# Tuning a nanobody against a bacterial cupin

The target is a bacterial cupin type-2 domain-containing protein: MQTIRVEETEGEVFPAGRRSCILGGPRGLPVEQFAVGHSTLFPQGAIPEHAHSNEEVYVVLAGRGEMRVGNDVRQVAATTAIYIPSNVPHSLINDSDEDLVVMWMYAPGGVVGHWEDERGGRPA

The starting binder is a nanobody of 123 residues: QLQLQESGPGLVKPSETLSLTCTVSGGSVLSSGYVWSWIRQPPGKGLEWIGHINPSGKAYYNPSLENRVTISVDTSKNQFSLKLSSVTAADTAVYYCARPPTRFVEGDFRDYRGQGTLVTVSS

This is the structural model for those sequences.
């Protein structure tokens, strides 16, 4: 049995005011068919808008924020699961004064190209 | 034509306060729906978010730094600033000011970052 704790994972704090880490897939646990990760969005922080062919689910573990999936914009809170269809632009903003904690999973696993653009300060 | 430019000393002694200013032109620090951020890149490492400030003047900080950091805005000069107290060699980095993307606000969503300024902490 292989395990990973978020606290023991070297995550990355992105310019949009969040800490994100991969728990399984490209790194971490040797997941082959999907990827799973964890993000803490600090107050007023964000996962900026992006799209990919992978379908994805976010699960809000704590806090609340504003989720966009295509043209659908809603407030979400713990313990909401959010489905993101393939190639649909999406973003999550922590419009509160508390941390917003989300777990995310996408399939197929692998590419996280929008993180590279975000590290450079460019749109995803 | 939004532009951000960092300014401040490139050398700071240990235990002193690092102080930087970001001058914003082609836009206003009061533009609603945006936050104004400080980020840094230590040698050989990735970008680290220091904190950001919203137009109302409320600041939010990276928990690892929050005891030592202050971000403020000067609306009369269209500037925002960073103070990082009690610096050590670990605070040596290239510092950037930025307006990161905030996707749910109508308007320009392009991310703007200054050229960066190296600050070295050395005795």
């Amino acid at each position: 049995m292989q395990t990973i704790r978020v606290e023991e994972t070297e995550g990355e704090v992105f310019p949009a005011g969040r800490r994100s880490c991969i728990l399984g897939g490209p790194r971490g646990l040797p997941v082959e068919q999907f990827a799973v990760g964890h993000s803490t969005l600090f107050p007023q922080g964000a996962i900026p808008e992006h799209a990919h062919s992978n379908e994805e689910v976010y699960v809000v573990l704590a806090g609340r924020g504003e989720m966009r999936v295509g043209n659908d914009v809603r407030q979400v809170a713990a313990t909401t699961a959010i489905y993101i269809p393939s190639n649909v632009p999406h973003s999550l903003i922590n419009d509160s004064d508390e941390d917003l904690v989300v777990m995310w999973m996408y399939a197929p696993g692998g590419v996280v190209g929008h993180w590279e653009d975000e590290r450079g300060g460019r749109p995803a | 034509q939004l532009q951000l430019q960092e300014s401040g000393p490139g050398l700071v002694k240990p235990s002193e306060t690092l102080s930087l200013t970001c001058t914003v032109s082609g836009g206003s620090v009061l533009s609603s729906g945006y936050v104004w951020s400080w980020i840094r890149q230590p040698p050989g490492k990735g970008l680290e978010w220091i904190g950001h400030i919203n137009p109302s003047g409320k600041a939010y900080y990276n928990p690892s730094l929050e005891n030592r950091v202050t971000i403020s805005v000067d609306t009369s000069k269209n500037q925002f600033s960073l103070k990082l107290s009690s610096v050590t060699a670990a605070d040596t980095a290239v510092y950037y000011c930025a307006r990161p993307p905030t996707r749910f606000v109508e308007g320009d969503f392009r991310d703007y970052r200054g050229q960066g300024t190296l600050v070295t902490v050395s005795s």

The site spans target strands and loops at V13 to G17, F42 to A46 and P48, strand residues E66 to R68, V73 and S91 to I93, loop residue D97, and the largely helical E118 to G121. Numbering is sequential along each chain, not an antibody scheme.

All structures and outcomes here are computed, not measured. Each mutant is made from, and compared with, the incumbent, the best design so far. The starting nanobody cannot be placed reliably on the target, so what its residues touch is unknown.

1. Is D111->I, in the binder's CDR3 loop, a help, a hindrance or neither? Neither, really: predicted binding is about the same, and the incumbent stays. I111 rests against target P15 and E118 and makes a backbone hydrogen bond with target R122, but these contacts bring no clear advantage.

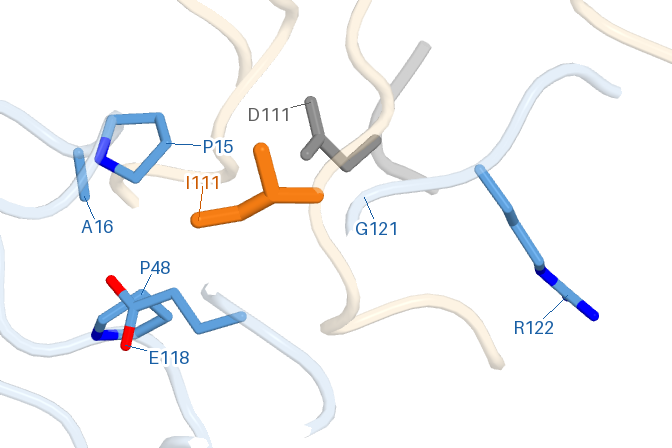
D111->I, with the old side chain gray, the new one orange, and target residues including P15, E118 and R122 blue. The close-ups each come from a single predicted structure, whose polar contacts are dashed; a bond that most other predictions lack is treated as absent in the text.

2. Should you prioritize P101->S with R110->K, both in CDR3? No; predicted binding falls. The mutant has no reliable placement either. Losing proline's rigidity or arginine's broad charged group might matter, but the two cannot be separated.

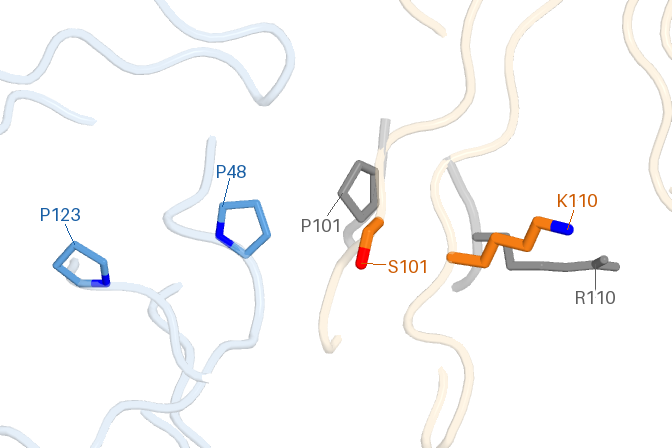
P101->S and R110->K, with target P48 and P123.

3. Does R103->I, trading a CDR3 charge for a branched hydrocarbon, raise binding? It doesn't; it is predicted to lower it. The pose remains uncertain, so no contact explains the drop.

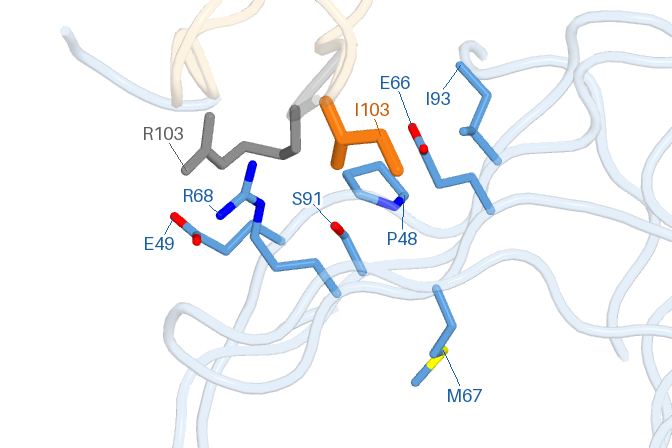
R103->I, with target residues including E49, E66 and I93.

4. Is the interaction likely to be reinforced by K58->R, in CDR2? No, it is predicted to be left as is, and the incumbent keeps K58. Placement is still unresolved; retaining a long, positive side chain may simply change little.

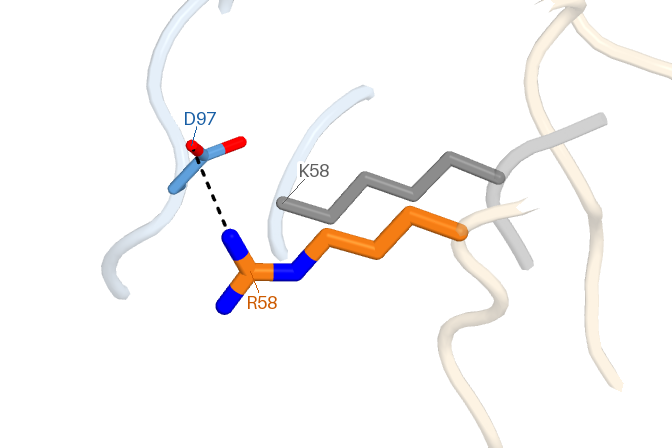
K58->R, with target D97.

5. Is there any binding benefit from Y60->S in CDR2 with R103->N in CDR3? None; the pair is a predicted liability. Both side chains become smaller, but with no dependable pose, the cost cannot be traced to either.

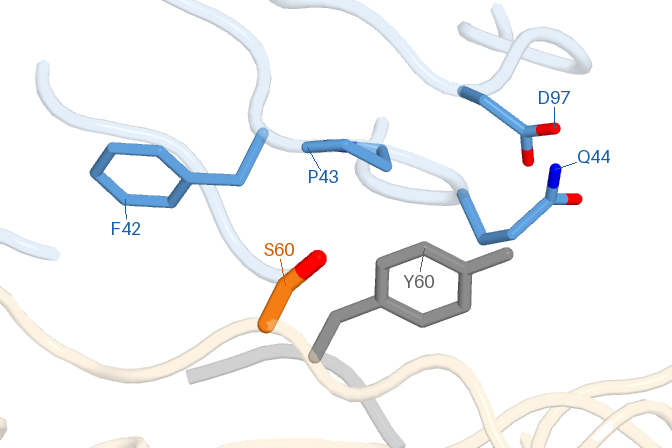
Y60->S, with target F42, P43, Q44 and D97.

6. How does Y60->L alone alter the interaction? The modelled interaction is diminished. Contacts remain unknown, though the result suggests that plain hydrophobic bulk does not replace tyrosine's ring and hydroxyl.

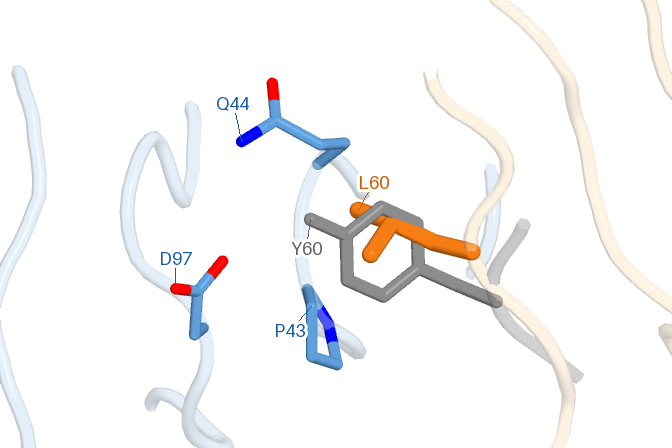
Y60->L, with target P43, Q44 and D97.

7. What is your verdict on H52->N in CDR2 with R103->H in CDR3: help, hindrance or neither? A hindrance, by prediction. No trustworthy pose emerges, and either mutation could be responsible.

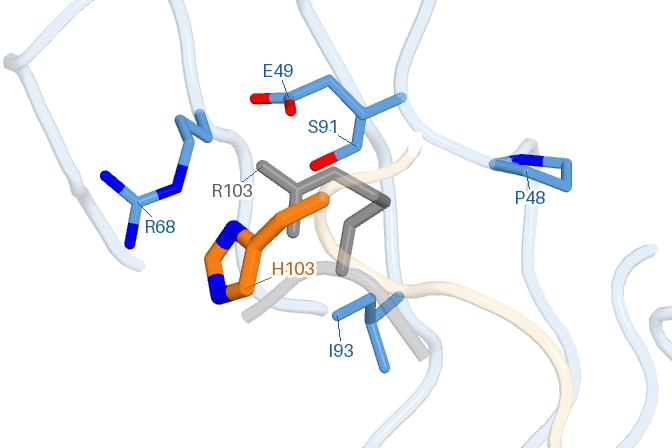
R103->H, with target residues including E49, R68 and I93.

8. Does R103->Q, which keeps a polar side chain but removes its charge, deserve priority? No; binding is expected to fall. There is no firm geometry to consult, but since isoleucine also does worse, arginine's charge or reach may matter.

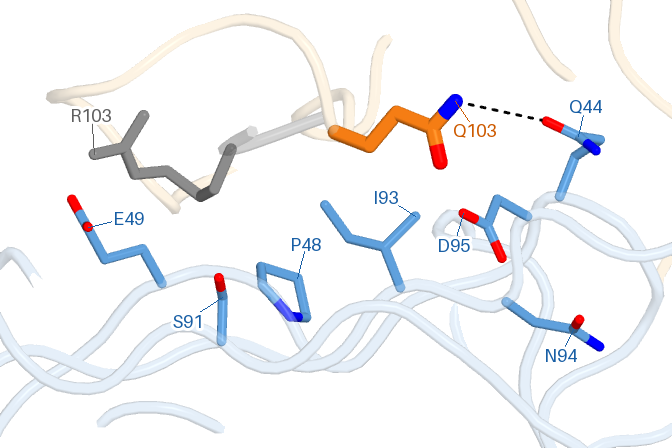
R103->Q, with target residues including Q44, E49 and D95.

9. Does H52->T in CDR2 with F104->Y in CDR3 raise binding? It doesn't; computed binding drops. One mutation removes a ring and the other adds a hydroxyl, and the uncertain pose cannot tell us what each does.

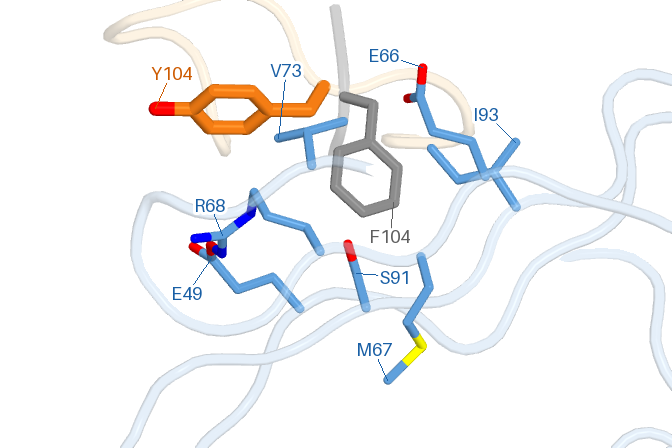
F104->Y, with target residues including E66, R68, V73 and I93.

10. Is Y60->M likely to reinforce the interaction? No, it is predicted to undermine it. Placement stays doubtful, but flexible methionine falls short as leucine does, hinting at a preference for tyrosine's flat ring or its hydroxyl.

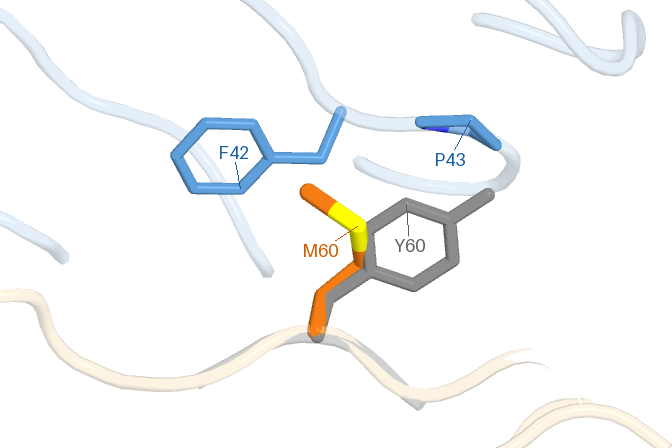
Y60->M, with the old binder laid onto the new pose, and target F42 and P43.

11. Does any benefit come from H52->I? None; it is a predicted liability. Isoleucine lacks histidine's hydrogen-bonding ring, a possible cause that no reliable contacts are available to confirm.

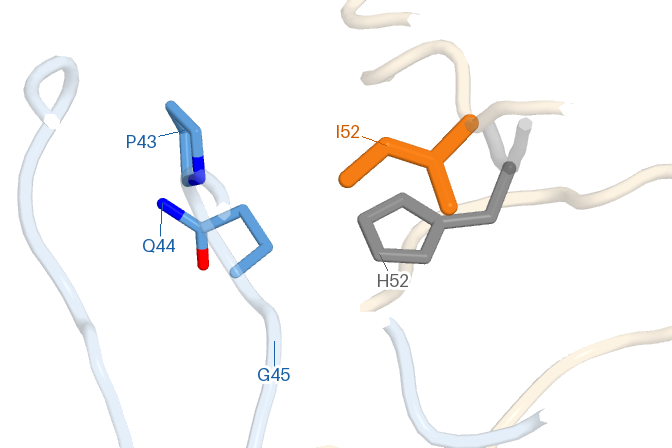
H52->I, with target P43, Q44 and G45.

12. How does H52->T on its own change the interaction? The predicted interaction is diminished, even without F104->Y. The pose is again unsettled. Threonine can form hydrogen bonds, so histidine's shape or reach may count as well as its polarity.

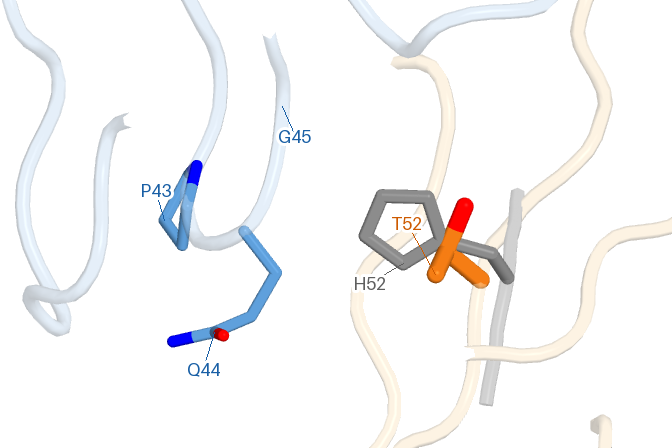
H52->T, with target P43, Q44 and G45.

13. Is T102->L, in CDR3, a help, a hindrance or neither? A help: predicted binding improves, and this mutant becomes the incumbent. The binder now has a credible pose, in which L102 only grazes target I93. So light a contact hardly explains the gain; leucine may instead favor a useful loop shape.

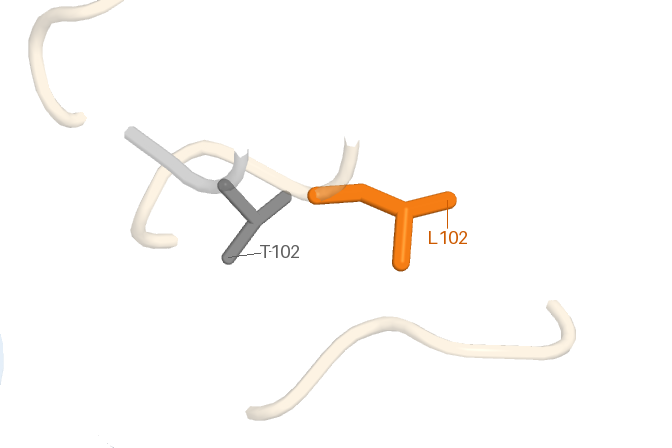
T102->L, with no target residue close enough to be drawn.

14. Should you prioritize P100->R, at a CDR3 proline with no consistent target contact? Yes; predicted binding rises greatly, and R100 joins L102 in the incumbent. The arginine lies against target A16 and G45 and hydrogen-bonds to the backbone of target Q44. Elsewhere, binder N54 gains a hydrogen bond to target Q44, and the backbone of binder F104 gains one to target E66. Arginine's reach and hydrogen-bond donors probably suit this site, and removing proline may also let the loop settle.

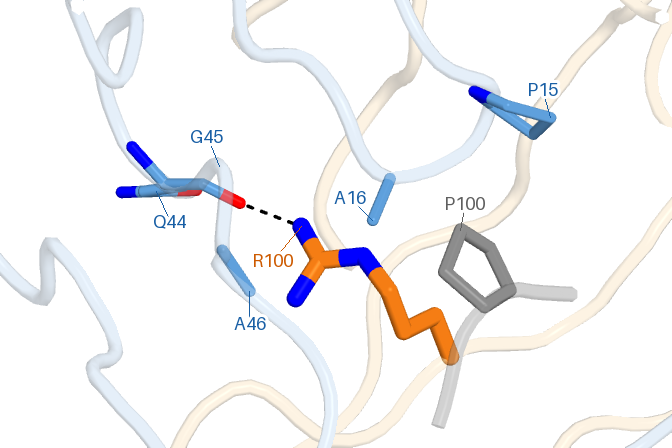
P100->R, with target P15, A16, Q44, G45 and A46.

15. Does D111->I raise binding in this incumbent, where D111 has no lasting hold on the target? It doesn't; predicted binding is about flat, so D111 stays. I111 meets target P15 and A16, binder F109 and Y112 reach target E49 and A124 respectively, and binder R113 hydrogen-bonds to the backbone of target G120. However, binder F104 loses its backbone hydrogen bond to target E66, so gains and losses may cancel.

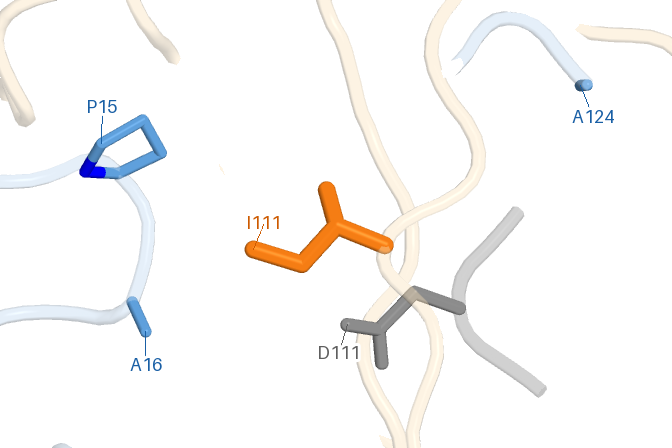
D111->I, with target P15, A16 and A124.

16. Is the interaction likely to be reinforced by P55->S in CDR2 with V105->G in CDR3, where neither old residue steadily touches the target? Yes, it is predicted to be reinforced, and both mutations enter the incumbent. S55 still makes no regular contact, G105 just brushes target R68, and binder F104 gains packing against target M67. Added backbone freedom may help that ring seat itself, though neither mutation can be credited alone.

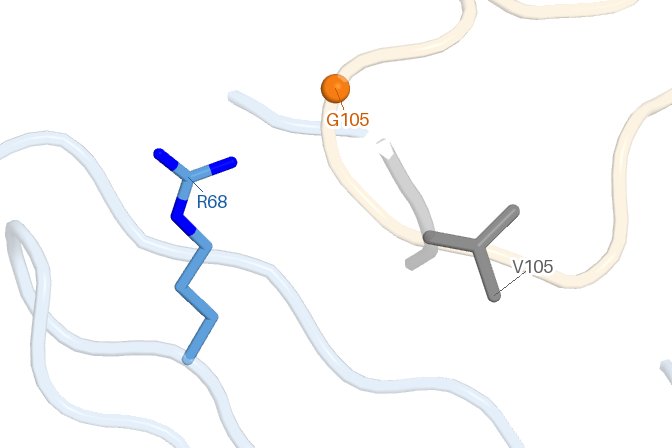
V105->G, with the old binder laid onto the new pose, and target R68.

17. Binder R100 touches target A16 and G45 and bonds to the target's Q44 backbone, while binder F104 sits against target E66, M67, R68, V73, S91 and I93. How do R100->F and F104->P together alter the interaction? The modelled interaction is greatly diminished, and the incumbent stands. F100 rests on target P15 and A16 but lacks arginine's hydrogen bond, and P104 keeps only target E66, R68 and I93. Binder W49 also loses its backbone hydrogen bond with target V13. Lost hydrogen bonds and reduced packing plausibly both contribute, in unknown shares.

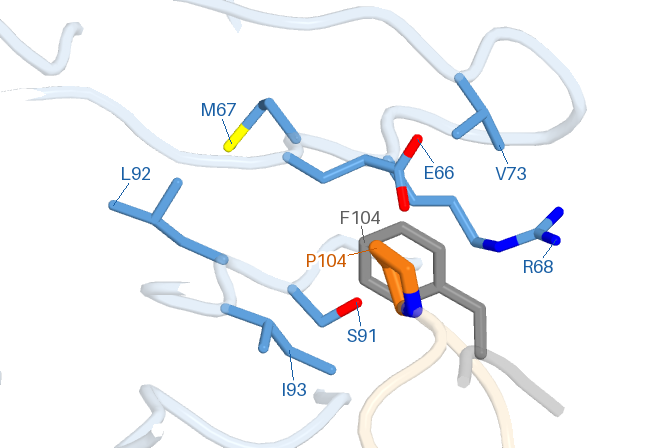
F104->P, with target residues including E66, M67, R68, V73 and I93.

The best design carries P55->S, P100->R, T102->L and V105->G, and ranks far above the start, with a confidently predicted interface: QLQLQESGPGLVKPSETLSLTCTVSGGSVLSSGYVWSWIRQPPGKGLEWIGHINSSGKAYYNPSLENRVTISVDTSKNQFSLKLSSVTAADTAVYYCARRPLRFGEGDFRDYRGQGTLVTVSS

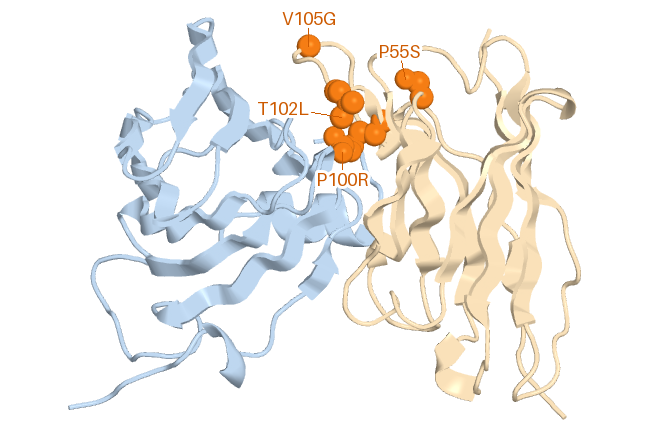
The whole final complex, with the target pale blue, the binder pale orange, and side chains that differ from the start as orange spheres.

What does this target want from a binder? The predictions favor a cluster of side chains around target Q44. Binder R100 supplies a long hydrogen-bond donor to its backbone, binder N54 also bonds to it, and binder V35, H52, Y60 and L102 pack against it. Histidine at binder position 52 also bonds to the backbone of target P43, while tyrosine at 60 touches target P43 and D97.

The favored design also places an aromatic ring, binder F104, across the target strands bearing E66 to R68, V73, S91 and I93. The framework adds largely hydrophobic contacts: binder I39, L47 and W49 gather on target P15, and binder N62 and P63 meet target V13 and F42 respectively. Backbone hydrogen bonds join binder W49 to target V13 and binder L47 to target R119.

Within the binder, the predictions favor leucine over threonine at 102, S55 and G105 as a pair, and keeping R103, although contacts do not explain that last preference. They argue against the non-aromatic replacements tried at 52 and 60, against P101->S with R110->K, and most strongly against R100->F with F104->P. Extra contacts alone, as isoleucine at 111 shows, need not improve predicted binding.